# Minibinder mutations against Levilactobacillus bambusae Prp

The target is the ribosomal processing cysteine protease Prp from Levilactobacillus bambusae.

Target sequence: MNLILTLIRMNRRDTVIHVKMDRTETQARISIYGHAMQAPYGNDIVCAGISTLFTGVANYLSHATADLHPNESIVTAVDLDAGDERLLSMFRETVAEIAMAYPNNVELWTWSDGDGRQE

Starting binder sequence: NPPPSDWAIRITASGDMMRLLEGLVARVVAFQLAGELDDAELREAYRQLKAIADREHAKGNTDVSVQLVRRSDVQ

Predicted starting complex, target first:
């Protein structure tokens, strides 16, 4: 293995944000964990985009609770209505587009009724 | 690997009340994703969020809750 390639791979592994979405018929759970980069905050457009999207769903889901922790942030929503479903679809589709554009920085996992898939 | 922090900030609020918290919540989540949110900064964020909730409660607005909870209770 070339030393330069090894160093590049190690740096890229330090910058992955994981977004996990779990669904049942009546509930949704979104968690985000991992780090965009080791550098000072605010320098990574992916970090800013994901944190803004997460905060938006946490604020506008009808019956939601947010849990903020240094290693993971979670929003849990219950009694989902049609507006909530539209908001969750927007979140998932937008994060999926970010993950496609920045595959070394963002991964999206979706889980529905026990069936998991990576997007 | 060191164990994760035992504590998380739990926020439940109506839309109008959540708007008051939105800027600080966004900052906390951004610090988390940058890897810059430690236990001391989490506790400071809690104090700031709780102070907002307490001021709203004093005005009679009870549709906001900010709590410090054990991470094991987060499901």
């Amino acid at each position: 293995m070339n030393l330069i390639l090894t160093l590049i791979r190690m740096n890229r592994r330090d910058t992955v944000i994981h977004v996990k979405m779990d669904r049942t018929e009546t509930q949704a759970r979104i968690s985000i964990y991992g780090h965009a980069m080791q550098a000072p905050y605010g320098n990574d457009i992916v970090c800013a985009g994901i944190s803004t999207l997460f905060t938006g769903v946490a604020n506008y889901l009808s019956h939601a609770t947010a849990d903020l922790h240094p290693n993971e942030s979670i929003v849990t929503a219950v009694d989902l209505d049609a507006g909530d479903e539209r908001l969750l679809s927007m979140f998932r589709e937008t994060v999926a587009e970010i993950a496609m554009a920045y595959p070394n920085n963002v991964e999206l996992w979706t889980w529905s009724d026990g069936d998991g898939r990576q997007e | 690997n060191p164990p994760p922090s035992d504590w998380a900030i739990r926020i439940t609020a109506s839309g109008d009340m959540m708007r008051l918290l939105e800027g600080l919540v966004a900052r906390v989540v951004a610090f988390q994703l940058a890897g810059e949110l430690d236990d001391a900064e989490l506790r400071e964020a809690y104090r700031q969020l709780k102070a907002i909730a307490d001021r709203e409660h004093a005005k009679g607005n009870t549709d906001v809750s900010v709590q410090l909870v054990r991470r094991s209770d987060v499901q």

All structures, and all judgments of how a mutation affects binding, are computed rather than measured.

## Helix 1 and the target's P70 loop

Step 1 introduces Q32I+H57R into the starting binder, which serves as the template. Q32, in helix 1, hydrogen-bonds to the backbone of target I32 and to target S73, and lies against target P70 to E72. H57, in helix 2, is off the interface. Swapped into the template, the pair severely impairs predicted binding. The isoleucine touches target L68 to E72 but cannot form side-chain hydrogen bonds, a likely cost. R57 makes no lasting contact.

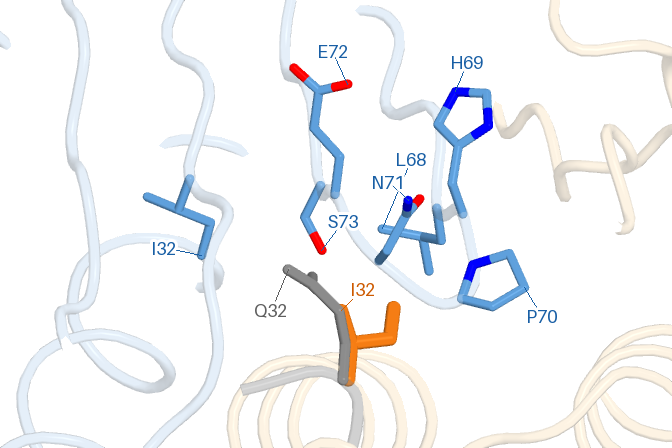
Q32I beside target I32 and L68 to S73, with the old side chain in gray, the new one in orange and target residues in blue. Throughout, dashed lines are the polar contacts of just the one model drawn; the discussion ignores those that don't recur across predictions.

Step 2 tests W7N+V74F. In the binder's strand, W7 grazes target H69 and P70, while V74, near the C-terminus, rests on target D67 and I74. W7N+V74F seems to diminish modelled affinity. N7 leaves the interface, and F74 lies against target H69 to N71. The binder shifts, and the backbone bond to target L68 passes from I9 to I11. Either size change could be disturbing the strand pairing.

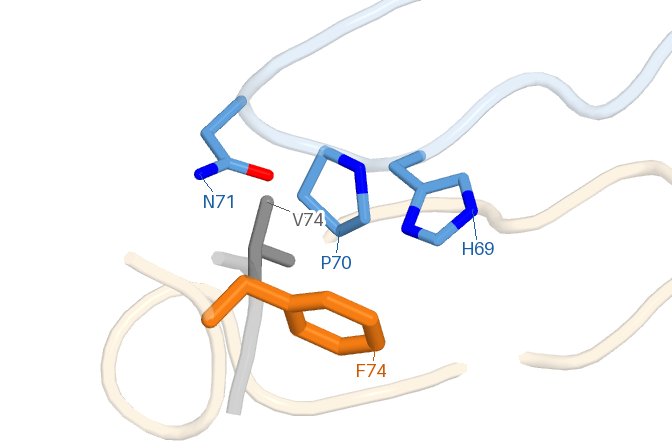
V74F with target H69, P70 and N71, the old binder superimposed on the new pose.

Step 3 combines Q32A+R71P. Besides the hydrogen-bonding Q32, it replaces binder R71, a loop residue that bonds to target H69 and forms a salt bridge with target E72. Following Q32A+R71P, the complex is predicted to be less stable. A32 retains only a backbone bond to target H35, and P71 has no persistent partner. Both positions lose polar side-chain contacts, which plausibly explains the decline.

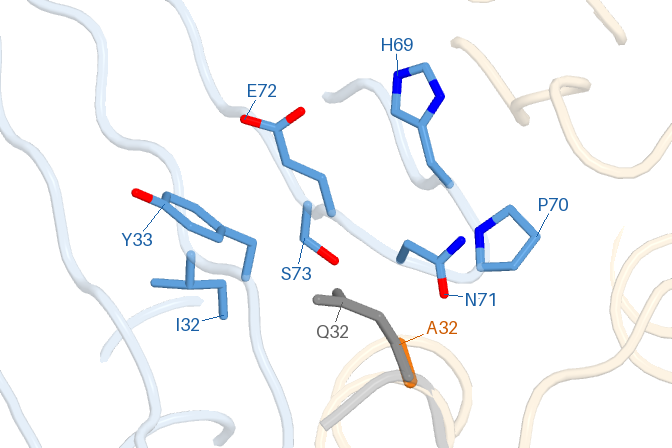
Q32A with target I32, Y33 and H69 to S73.

## The strand and the face of helix 1

Step 4 makes R10P+E22D. Binder R10, in the strand, lies over target T65 and forms a salt bridge with target D67. E22, in helix 1, touches target N59. The computed effect is strongly unfavorable for binding, and the binder cannot be placed reliably. Proline removes the positive charge and suits a paired strand poorly, although the shorter aspartate may also contribute.

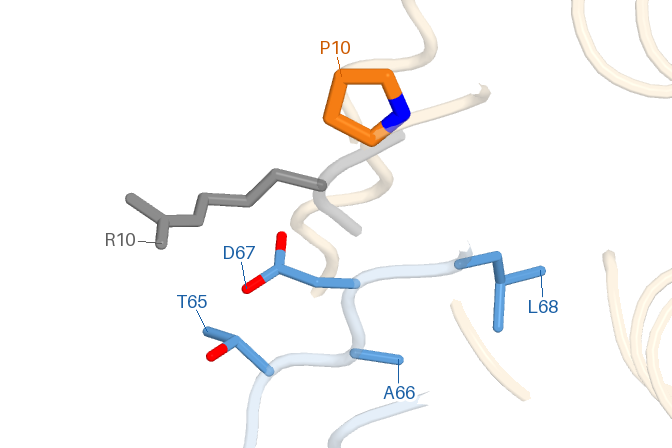
R10P with target T65, A66, D67 and L68.

Step 5 pairs Q32I+V74D, replacing the glutamine bonded to target I32 and S73 and the valine that meets target D67 and I74. In silico, Q32I+V74D should lower affinity sharply. No dependable binding arrangement emerges. The glutamine's hydrogen bonds are again unavailable, and D74 may be repelled by target D67.

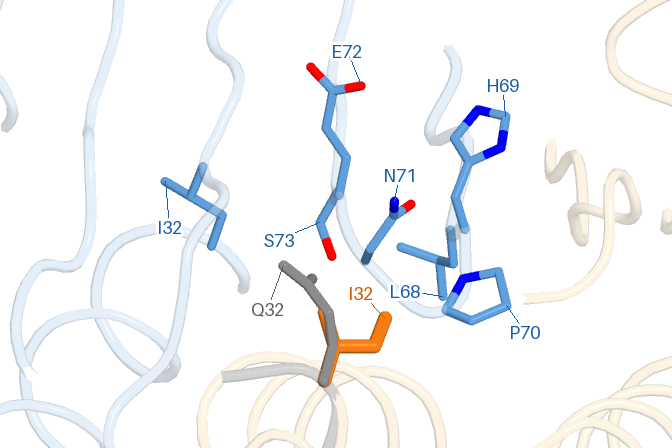
Q32I with target I32 and L68 to S73.

Step 6 applies V28L+Q32M to helix 1, where V28 contacts target L68 one turn away from Q32 and its hydrogen bonds. As a result, predicted affinity decreases steeply. L28 only brushes target L68 despite its greater size. M32 reaches target I32 and N71 to S73 without hydrogen bonding, suggesting that filling this site does not substitute for an amide.

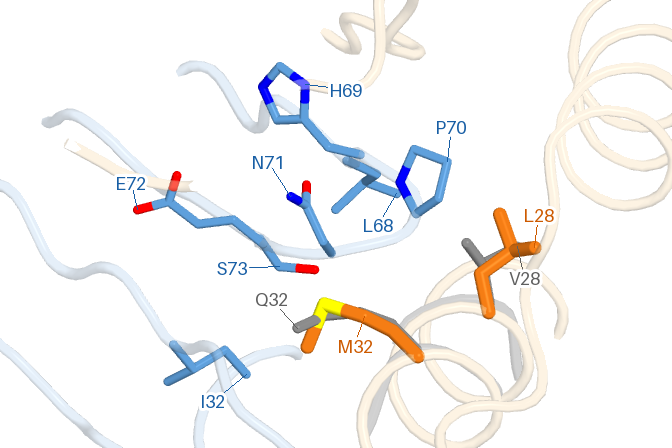
V28L and Q32M with target I32 and L68 to S73.

Step 7 introduces R10E+L33H. R10 pairs with target D67, and binder L33, in helix 1, nestles among target I17, I32, C47, I50 and S51. Placed in the template, these mutations greatly impair computed binding, leaving the binder's position uncertain. Either could be responsible: glutamate brings a like charge toward target D67, and histidine puts a polar ring where a mostly hydrophobic pocket held leucine.

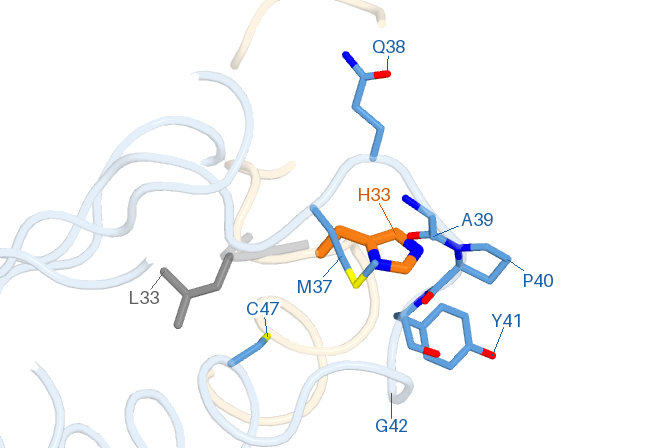
L33H with target M37 to G42 and C47, the variant superimposed on the earlier design's pose.

## The binder's loops and strand

Step 8 tests T12Q+L37P. Binder T12 hydrogen-bonds to target T65, and L37, in the loop after helix 1, leans on target P70. The pair seems to diminish predicted affinity. Q12 keeps the bond and adds contact with target T65, but P37 hardly reaches target P70. Binder Q32 and R71 lose their bonds to target H35 and H69, respectively. Proline may unsettle this region more than new contacts at the binder's N-terminus can offset.

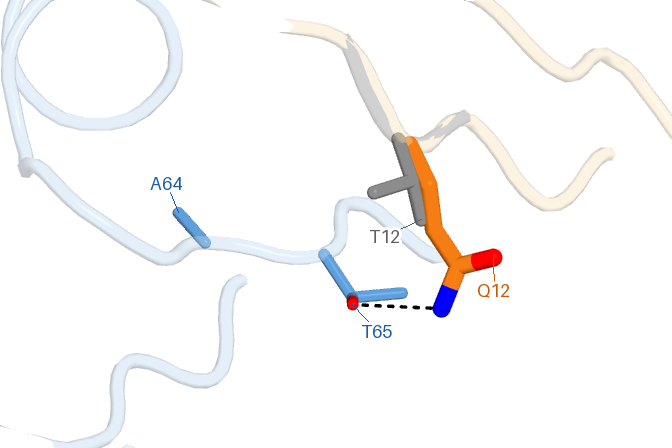
T12Q with target A64 and T65.

Step 9 combines L37I+R71I, changing the leucine on target P70 and the arginine that engages target H69 and E72. Following these mutations, the modelled complex is far less stable, and its geometry cannot be trusted. Isoleucine cannot reproduce the arginine's polar interactions, and its branching close to the backbone may fit poorly at position 37.

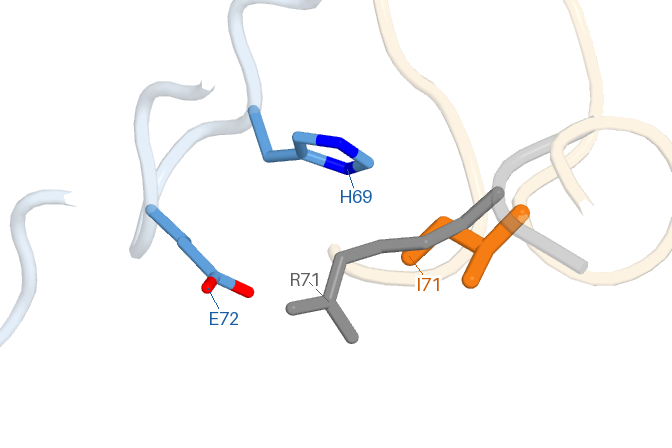
R71I with target H69 and E72.

Step 10 makes D16E+V74L. Binder D16, in the loop after the strand, has no regular partner on the target, whereas V74 touches target D67 and I74. The predicted effect is favorable for binding, and this design becomes the template. E16 stays clear of the target, L74 keeps the valine's partners, and binder R71 loses its salt bridge. Leucine may fill its site a little better, but the contacts do not explain the gain.

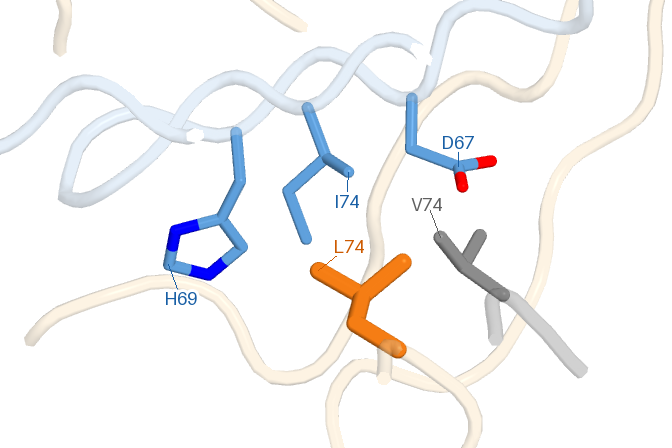
V74L with target D67, H69 and I74.

Step 11 applies R10N+E22K. R10 still forms its salt bridge with target D67, and binder E22 now hydrogen-bonds to target N59. In silico, R10N+E22K should lower affinity. N10 hydrogen-bonds to target D67 but lacks the charge and the contact with target T65. K22 only skims target T55, N59 and Y60. Weaker polar pairing at either position could account for the loss.

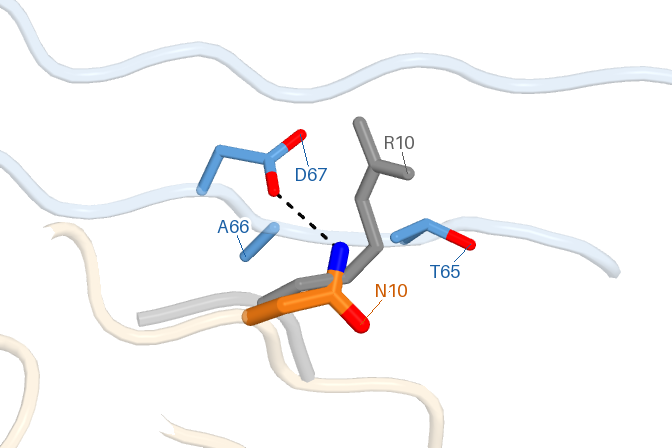
R10N with target T65, A66 and D67.

## Around the target's H63 strand and T55 helix

Step 12 introduces S14R+V25L. Binder S14, in the strand, makes no sustained target contact, while V25, in helix 1, sits against target T55 and L68. As a result of S14R+V25L, computed affinity increases, and both mutations join the template. R14 lies along target H63 and hydrogen-bonds to it, and L25 keeps the valine's partners. An extended strand interface and fuller hydrophobic packing are both plausible causes.

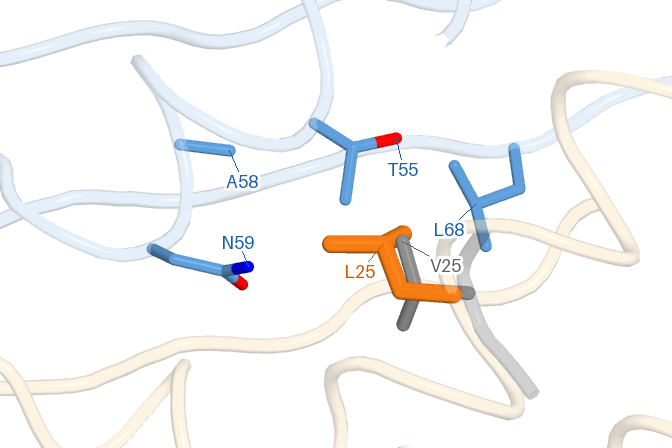
V25L with target T55, A58, N59 and L68.

Step 13 tests W7Y+I9V in the binder's strand. W7 lightly touches target H69, and I9 bonds backbone to backbone with target L68. Swapped into the template, the pair severely impairs predicted binding. Y7 remains peripheral and V9 preserves the backbone bond, so direct contacts offer little explanation. The smaller side chains may support the binder's own fold less well.

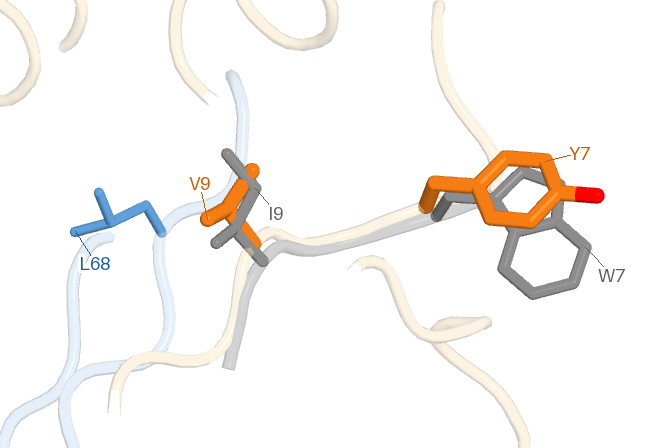
W7Y and I9V with target L68.

Step 14 changes the loop after the binder's strand with G15E+E16P. In the template, G15 pairs with the backbone of target S62, and E16 touches target Y60. G15E+E16P seems to diminish modelled affinity. E15 takes over the contact with target Y60, but the backbone bond disappears and P16 has no partner. Binder R19 also leaves target N59. Proline may restrict the loop to a less suitable shape.

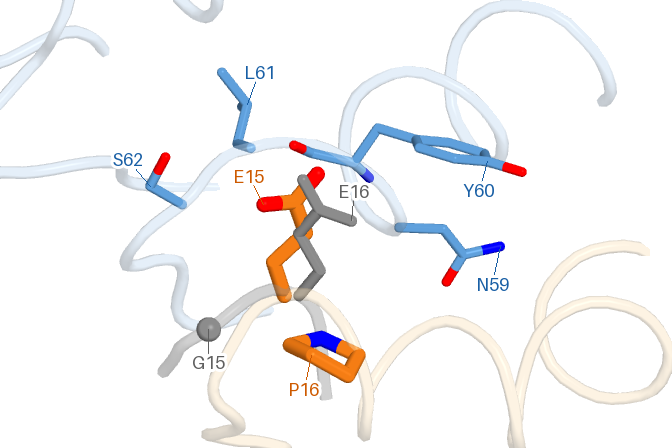
G15E and E16P with target N59, Y60, L61 and S62.

## Loops and helices across the interface

Step 15 combines L37M+R71E. Binder L37 rests on target P70, and R71 now simply lies against target H69. Following L37M+R71E, the complex is predicted to be much less stable. M37 still meets target P70 and E71 hydrogen-bonds to target H69, but binder S5 loses its bond to that histidine. A negative charge near target E72 is a possible cause.

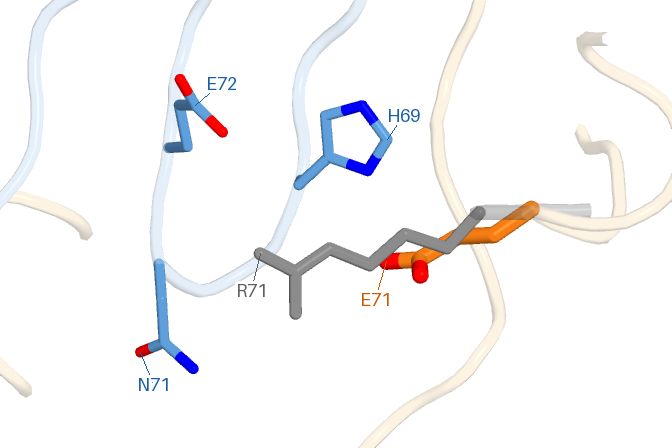
R71E with target H69, N71 and E72.

Step 16 makes L49Y+R71S. Binder L49, in helix 2, has marginal contact with target L68, and R71 lies against target H69. The computed effect is strongly unfavorable for binding. Y49 makes fuller contact with target L68, and S71 hydrogen-bonds to target H69, while the S5 bond to that histidine is again lost. Serine may be a poor substitute for the long, charged arginine, or tyrosine may crowd the binder's core.

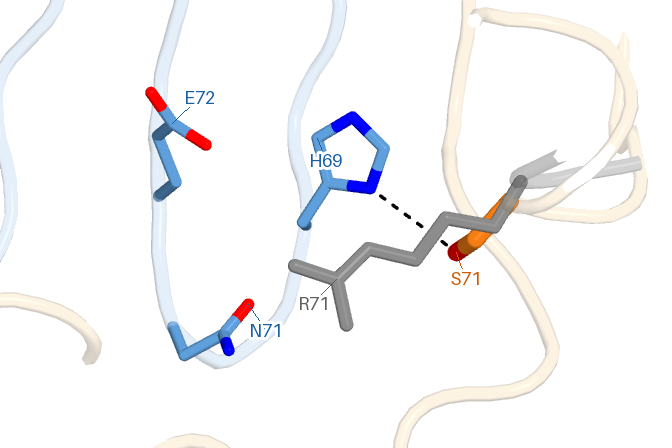
R71S with target H69, N71 and E72.

Step 17 applies G15Q+A34S. Binder G15 bonds to the backbone of target S62, and A34, in helix 1, grazes target A36 and C47. In silico, G15Q+A34S should raise affinity, and both mutations are carried forward. Q15 keeps the bond and adds one from its backbone to target H63. Binder E16 also pairs with target S62, and R71 regains its salt bridge. S34 stays peripheral, so a better-seated loop is the likelier cause, though neither mutation is tested alone.

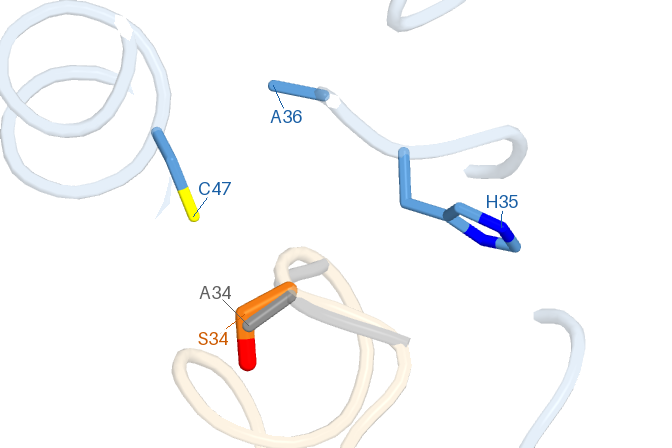
A34S with target H35, A36 and C47.

Step 18 introduces L25F+L37I. Binder L25 contacts target T55 and L68, and L37 contacts target P70. As a result, predicted affinity decreases sharply. F25 additionally reaches target A58 and A66, and I37 stays on target P70, but binder E16 loses its bond to target S62. The ring may be too bulky, although L37I also features in the large loss of step 9.

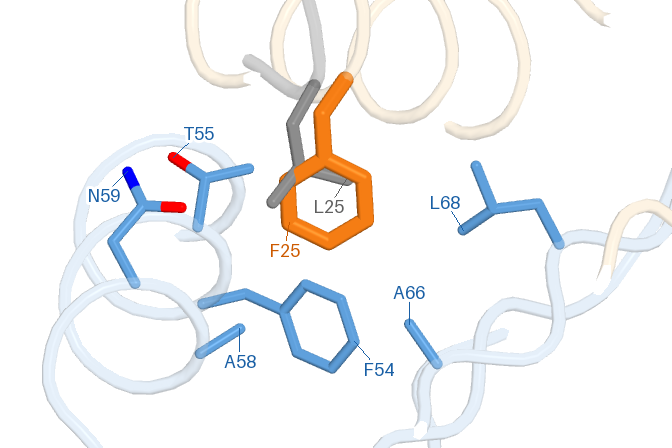
L25F with target F54, T55, A58, N59, A66 and L68.

## What the target wants from a binder

The best design is the template from step 17, carrying S14R+G15Q+D16E+V25L+A34S+V74L. Its predicted binding is far better than that of the starting binder, and its interface is modelled with confidence.

Final binder sequence: NPPPSDWAIRITARQEMMRLLEGLLARVVAFQLSGELDDAELREAYRQLKAIADREHAKGNTDVSVQLVRRSDLQ

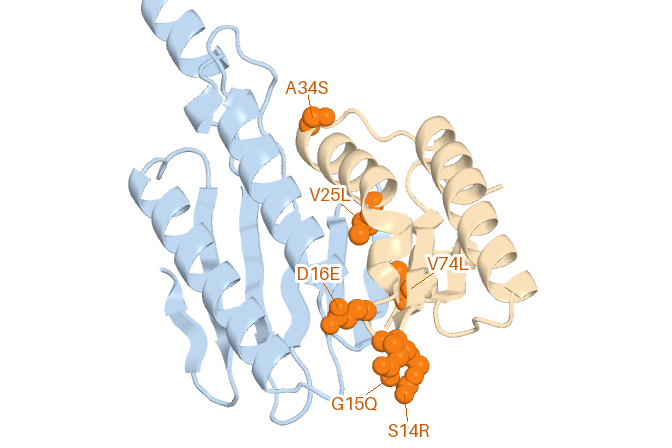
The whole final complex, with the target in pale blue, the binder in pale orange and side chains that differ from the start as orange spheres.

The predictions favor a binder that pairs its backbone with target S62 to L68, through positions 9, 11, 13, 15 and 16. Along this strand, they favor arginine at 10 for target D67 and at 14 for target H63, with W7 and I9 retained.

On helix 1, the models favor aliphatic side chains: L25 against target T55 and L68, V28 against target L68, V29 against target S51 and F54, and L33 in the pocket around target I32, C47 and I50. Binder M18 and R19 cover the area around target N59. Position 32 appears to need glutamine's hydrogen bonds to target I32 and S73, since every nonpolar replacement accompanies a predicted loss. In the binder's loops, the preferred residues are leucine at 37 on target P70, arginine at 71 beside target H69 and E72, and leucine at 74.

The predictions disfavor proline at binder positions 10, 16, 37 and 71, acidic residues facing target D67 or E72, and aromatic rings at 25, 33, 49 and 74. Because every step changes two residues together, these preferences for individual positions remain inferences.